Varying a nanobody against a YbjN domain-containing protein

The target was a YbjN domain-containing protein from Hyphomonas sp.

Target sequence: MRCFAVIGLVLSASFPAAAEPVSMMSAKQALADAGADGVALAYNDGSPVISGTMDETPFEALLSGCGGTDLTCTRVQLQACFALPGQSRIEALEFVNDWNGGNRLTIAAAQDDWLGQSACLKYVDDLEGMSRFGKDEIFLWRIELEDFRQAVADMAPQAVTADRLDSGGP

Starting nanobody, numbered sequentially along the chain: EVQLVESGGGLVQPGGSLRLSCAASGYTSSINLTGWYRQAPGKGREFVAAIDNFGITRYADSVKGRFTISRDNSKNTVYLQMNSLRAEDTAVYYCAAMRLGILAKDYWGQGTQVTVSS

Folding the sequences together gives this model.
Amino acid sequence: MRCFAVIGLVLSASFPAAAEPVSMMSAKQALADAGADGVALAYNDGSPVISGTMDETPFEALLSGCGGTDLTCTRVQLQACFALPGQSRIEALEFVNDWNGGNRLTIAAAQDDWLGQSACLKYVDDLEGMSRFGKDEIFLWRIELEDFRQAVADMAPQAVTADRLDSGGP
Amino acid sequence: EVQLVESGGGLVQPGGSLRLSCAASGYTSSINLTGWYRQAPGKGREFVAAIDNFGITRYADSVKGRFTISRDNSKNTVYLQMNSLRAEDTAVYYCAAMRLGILAKDYWGQGTQVTVSS
Repeated sequence: MRCFAVIGLVLSASFPAAAEPVSMMSAKQALADAGADGVALAYNDGSPVISGTMDETPFEALLSGCGGTDLTCTRVQLQACFALPGQSRIEALEFVNDWNGGNRLTIAAAQDDWLGQSACLKYVDDLEGMSRFGKDEIFLWRIELEDFRQAVADMAPQAVTADRLDSGGP
Repeated sequence: EVQLVESGGGLVQPGGSLRLSCAASGYTSSINLTGWYRQAPGKGREFVAAIDNFGITRYADSVKGRFTISRDNSKNTVYLQMNSLRAEDTAVYYCAAMRLGILAKDYWGQGTQVTVSS
């Protein structure tokens, strides 16, 4: 077995490109540029949250660990939630488990409150070091979000359409 | 910031029909779900019907086939058409709208009385 200590050091000397700094304002702009509608700063008990819609689905972006002279941030969390009224707790849990068992960039969690079950799709990116938050990351979020929306739609019983019940008129 | 106003309740005979309306105002673009809940005297609040922002509807088993929820986006109004009413449908009906997520908030109307009596 050959020792590669000297050769391996030379061959492994490449460094990743530095990520562009991310702030609340640059993340807001990146979301708007990627096609999010109504992108705005909002507040939860004084804490700022970016809100908007992606393909008519409401979502939120929370940036945290923000500081320094440029107010750059160390973490971004995208989240979108879907109500599941009429689904049982076990049905909601099985749904999110199936999603998470796939090869996904996102994680889904079921929530239970007095209004019923919901499922929230989450994307978290640790921005320290070489992570980025821009057009490519938001595009991946958009794809995962649409796939999740369709999965939620497929688990719900479909409303009986007028075509199926219409025997001849309004 | 979102306000909901119900209308259309009243007294009706068994087998009759009523149409409830829920008019929303304020910042409605963030709402994930709008629906109807009811509360009979001495009972807990019960889910009736809901419609999401994509038009997918859900119904409680007790009202399926008799009640229809619909939405008119141009009027920011959700309707509940109630047919074949029964005495057990007697309750105060509440419109509710839900924003989910980090900025989660629910909004409730004041309620409208529906009474089904001979």

Every structure and effect described here was predicted by computer, not measured.

The first variant changed binder Asp52 to Ser and Arg58 to Asn, both in CDR2, and predicted affinity rose. Asp52 had lacked a stable partner, whereas serine rested against target Pro85. Asn58 gave up arginine's contacts with target Leu84 and Ala156 and its hydrogen bond to the Pro85 backbone, lying instead against Pro85 and Gly86. The binder shifted, bringing its Leu33 to target Leu115 and its Tyr37 to target Trp114. Smaller side chains may have allowed a closer fit, though neither change was tested alone. This became the running best.

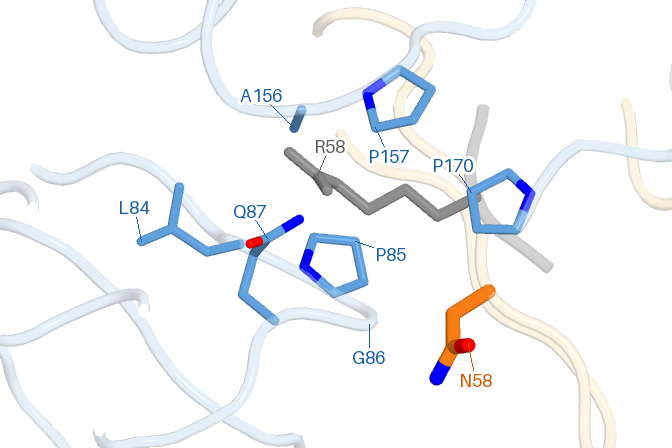
Binder Arg58 to Asn, with the old side chain gray, the new one orange, and target residues including Leu84, Pro85 and Gly86 blue. Only one of the repeated predictions is pictured each time, with dashes for its possible hydrogen bonds; the text goes by what most predictions agree on, which may be fewer bonds.

The variant with Ser52 to Trp and Asn58 to Phe was predicted to be a far worse binder than the running best. Trp52 reached target Phe82 and Phe58 stayed on Pro85, but the binder moved, separating its Leu33 from Pro85 and breaking a hydrogen bond between its Asp106 and target Trp114. Together, the aromatic groups probably crowded this patch.

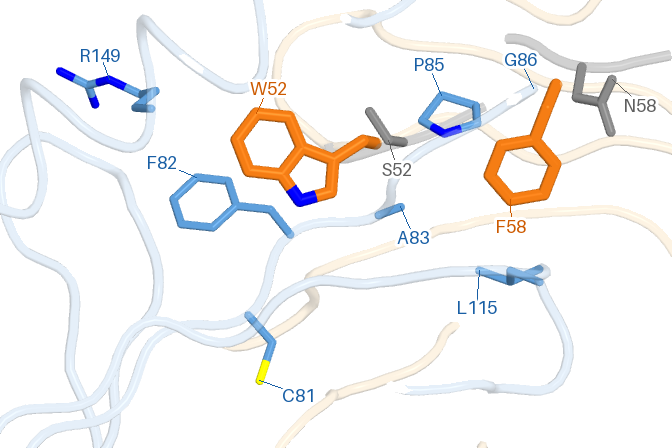
Binder Ser52 to Trp and Asn58 to Phe, near target Phe82, Pro85 and Gly86.

Against the running best, Phe54 to Gly in CDR2 lost heavily on predicted binding. The ring had lain against target Thr57, Phe82 and Arg149, and without it the binder could not be placed reliably. Glycine has no side chain and loosens a loop, and either property could explain the loss.

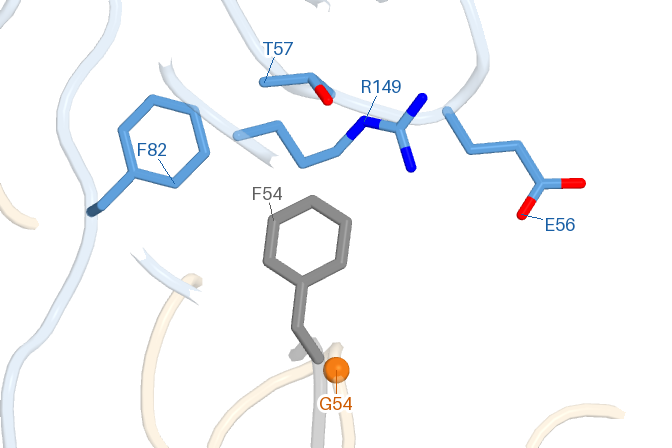
Binder Phe54 to Gly, overlaid on the earlier pose, with target Thr57, Phe82 and Arg149.

With Leu100 to Lys introduced in CDR3, computed affinity fell sharply. Leucine had covered target Cys81 and Ala83, while the variant had no dependable binding position. This nonpolar stretch of strand probably offered no compensation for burying a charge.

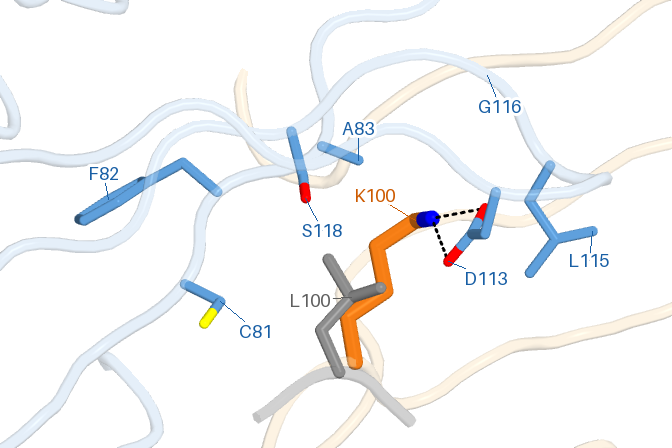
Binder Leu100 to Lys, near target Cys81, Phe82 and Ala83.

Changing Leu33 to Ile in CDR1 and Gly55 to Asp in CDR2 gave a much poorer predicted binder. Leu33 had bridged target Ala83, Pro85 and Leu115, whereas isoleucine met Asp113, Trp114 and Leu115. Gly55 had grazed target Gln158, and aspartate found no lasting partner. Binder Phe54 also left target Thr57, and binder Trp108 left target Trp114. Either the altered branching or the loss of glycine's backbone freedom could have been responsible.

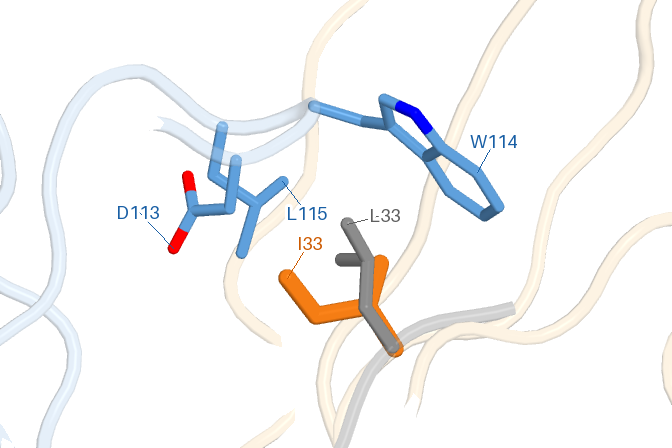
Binder Leu33 to Ile, with the earlier binder overlaid on the new pose, near target Asp113, Trp114 and Leu115.

The CDR3 pair Leu100 to Phe and Leu103 to Phe lost by a wide margin on modelled binding. Leu100 had sat on target Cys81 and Ala83, while Leu103 touched target Ala42 and Val49 and hydrogen-bonded through its backbone to Glu60. No convincing complex emerged, suggesting that hydrophobicity was insufficient without the appropriate shape.

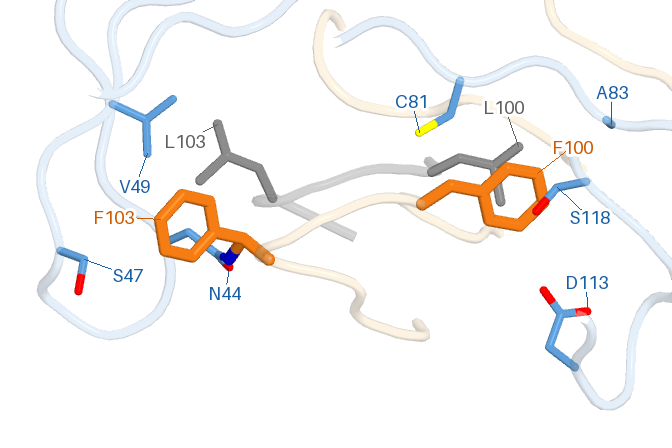
Binder Leu100 to Phe and Leu103 to Phe, near target Val49, Cys81 and Ala83.

With Ser52 to Thr and Leu100 to Phe introduced, predicted affinity dropped steeply. The original residues had contacted target Pro85, Cys81 and Ala83, but the new arrangement was too uncertain to read. Both variants containing Phe100 had now fared badly, hinting at limited room there, although neither isolated that change.

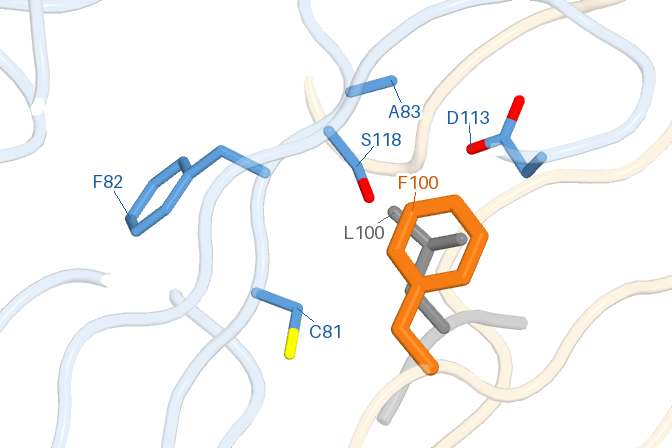
Binder Leu100 to Phe, near target Cys81, Ala83 and Ser118.

The variant with Leu33 to Tyr and, in CDR3, Arg99 to Tyr was expected to bind far less well than the running best. Its position on the target was unresolved. Arg99 had only brushed target Ser51 and Glu60, so disturbing the well-packed Leu33 seemed the likelier cause.

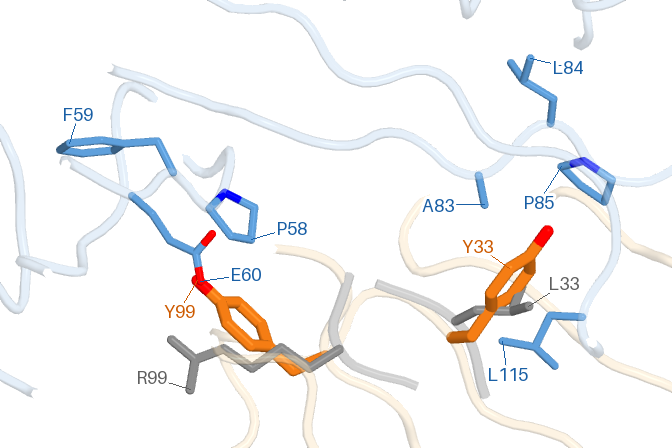
Binder Leu33 to Tyr and Arg99 to Tyr, near target Glu60, Ala83, Pro85 and Leu115.

Leu33 to Thr alone lost badly on computed binding. Again, no reliable placement was found. Shorter and more polar than leucine, threonine probably could not span target Ala83, Pro85 and Leu115.

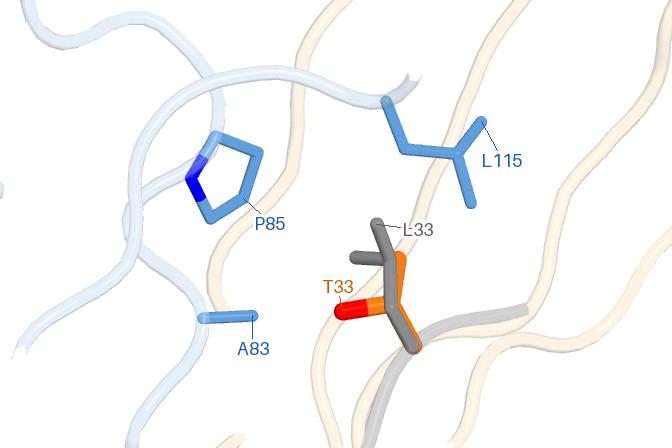
Binder Leu33 to Thr, overlaid on the earlier pose, with target Ala83, Pro85 and Leu115.

When Leu33 to Phe was combined with Tyr59 to Trp in CDR2, predicted affinity fell greatly. Phe33 retained leucine's target partners, Ala83, Pro85 and Leu115, and neither residue at binder position 59 engaged the target consistently. The contacts did not explain the loss.

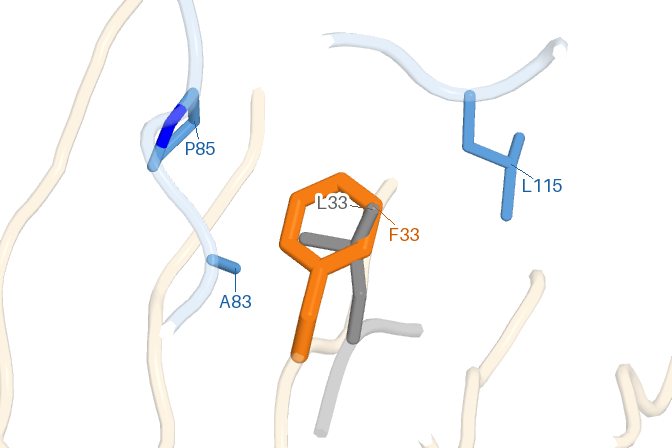
Binder Leu33 to Phe, near target Ala83, Pro85 and Leu115.

The variant with Ser29 to Gly in CDR1 and Met98 to Leu in CDR3 was predicted to bind about as well as the running best. Glycine, like serine, skimmed target Thr53 and Pro58, and leucine kept methionine's contacts with target Asp113, Trp114 and Leu115. The pair was not carried forward.

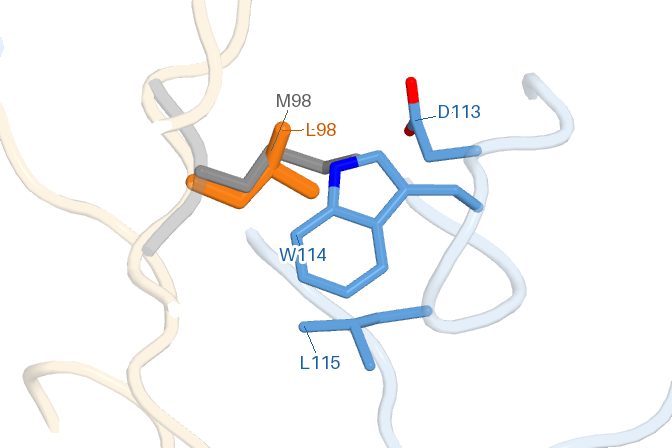
Binder Met98 to Leu, near target Asp113, Trp114 and Leu115.

Against the running best, Met98 to Gln with Leu103 to Asn lost heavily on modelled binding. Gln98 hydrogen-bonded to target Asp113 and kept Leu115 but left Trp114. As the binder shifted, Asn103 met target Asn44, giving up the packing against Ala42 and Val49 and the backbone hydrogen bond to Glu60. The new polar contacts apparently could not replace what was lost.

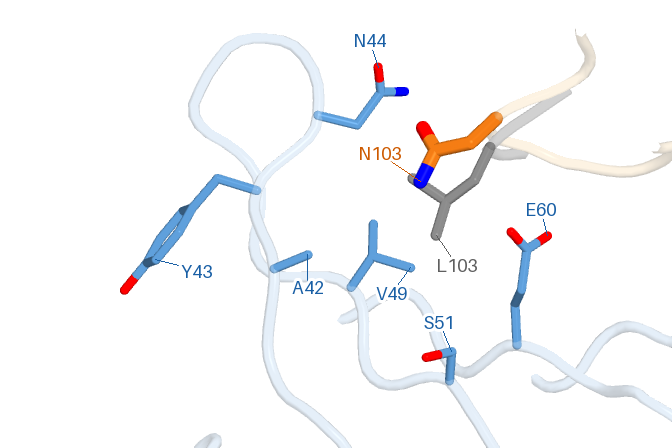
Binder Leu103 to Asn, near target Ala42, Asn44, Val49 and Glu60.

With Asn53 to Ala and Tyr59 to Ser introduced in CDR2, computed affinity fell. Only a glancing contact between binder Asn53 and target Pro58 disappeared, and position 59 still had no regular partner. The cause was unclear, but may have involved the loop's own shape.

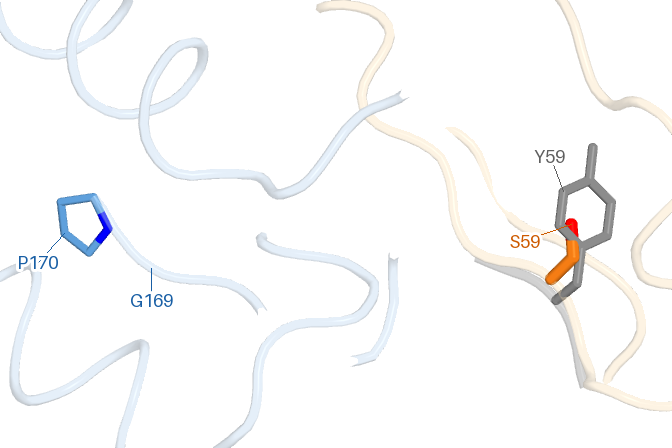
Binder Tyr59 to Ser, with target Gly169 and Pro170.

Met98 to Leu alone gave a better predicted binder, which became the running best. Leucine rested on target Leu115, whereas methionine had also reached Asp113 and Trp114, so added contacts could not explain the gain. Leucine's lower flexibility may have made it less costly to hold in place. The result also suggested that Ser29 to Gly had offset this benefit earlier.

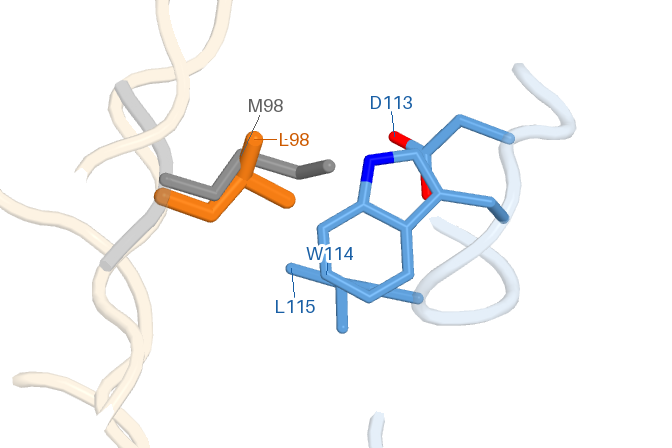
Binder Met98 to Leu, beside target Asp113, Trp114 and Leu115.

Against that running best, Phe54 to Leu with Tyr59 to Leu won on predicted binding, and both changes were kept. Leu54 preserved contact with target Phe82 and Arg149 and exchanged Thr57 for Val152 on the target helix. Leu59, like tyrosine, made no persistent contact. A better nonpolar fit at position 54 was plausible, but the two effects could not be separated.

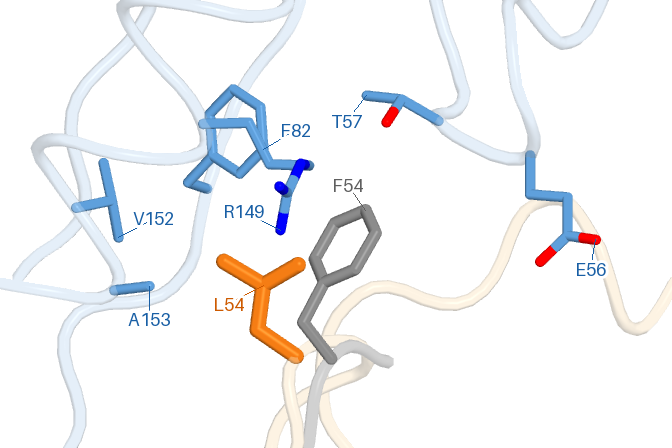
Binder Phe54 to Leu, near target Thr57, Phe82, Arg149 and Val152.

With Ser29 to Leu in CDR1 and Ile56 to Val in CDR2 introduced, expected affinity fell. Ser29 had lightly touched target Thr53 and Pro58, and leucine grazed only Pro58. Ile56 had spanned target Pro85, Val152 and Ala156, whereas the shorter valine reached only Pro85, which may account for the decline.

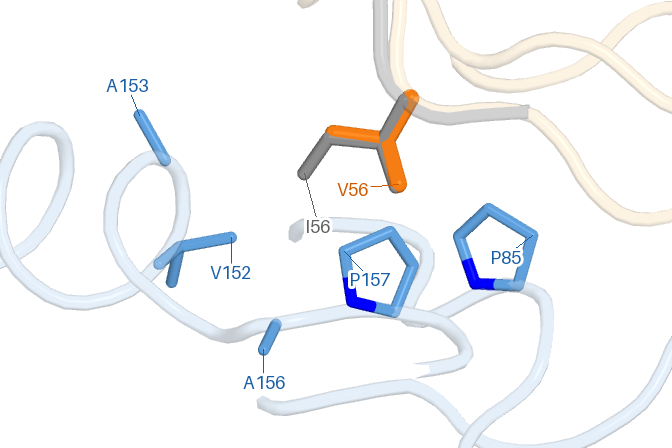
Binder Ile56 to Val, near target Pro85, Val152 and Ala156.

The best design overall carried Asp52 to Ser, Phe54 to Leu, Arg58 to Asn, Tyr59 to Leu and Met98 to Leu. It was predicted to bind far better than the starting nanobody, through a confidently modelled interface.

Final sequence: EVQLVESGGGLVQPGGSLRLSCAASGYTSSINLTGWYRQAPGKGREFVAAISNLGITNLADSVKGRFTISRDNSKNTVYLQMNSLRAEDTAVYYCAALRLGILAKDYWGQGTQVTVSS

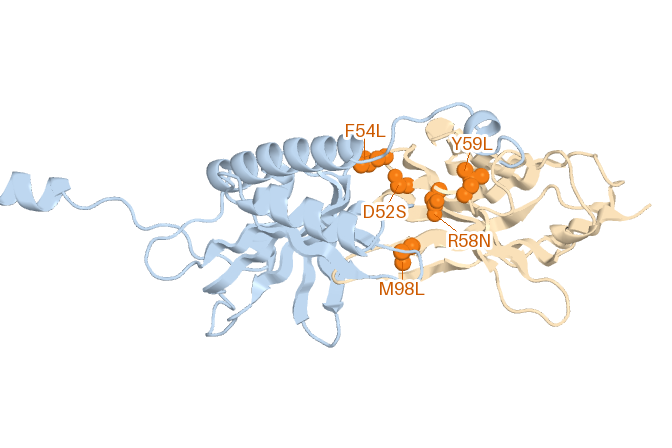
The final complex, with the target pale blue, the binder pale orange and the changed side chains as orange spheres.

For this target, the predictions favored medium-sized aliphatic side chains across the interface. Binder Leu33 bridged target Ala83, Pro85 and Leu115, binder Leu100 covered target Cys81 to Ala83, and binder Leu98 met target Asp113 and Leu115. Binder Ile102 and Leu103 added packing and backbone hydrogen bonds to target Glu60, while binder Asn32 bonded to the backbone of target Cys81. In CDR2, the favored combination placed compact polar Ser52 and Asn58 beside target Pro85, with nonpolar Leu54 and Ile56 reaching target Val152. Binder Tyr37, Asp106 and Trp108 lay against target Trp114. The predictions argued against glycine at binder position 54, lysine at 100 and replacing Leu33. Less directly, the paired changes also argued against aromatic bulk at 52, 58, 100 and 103, polar residues at 98 and 103, and a shorter side chain at 56.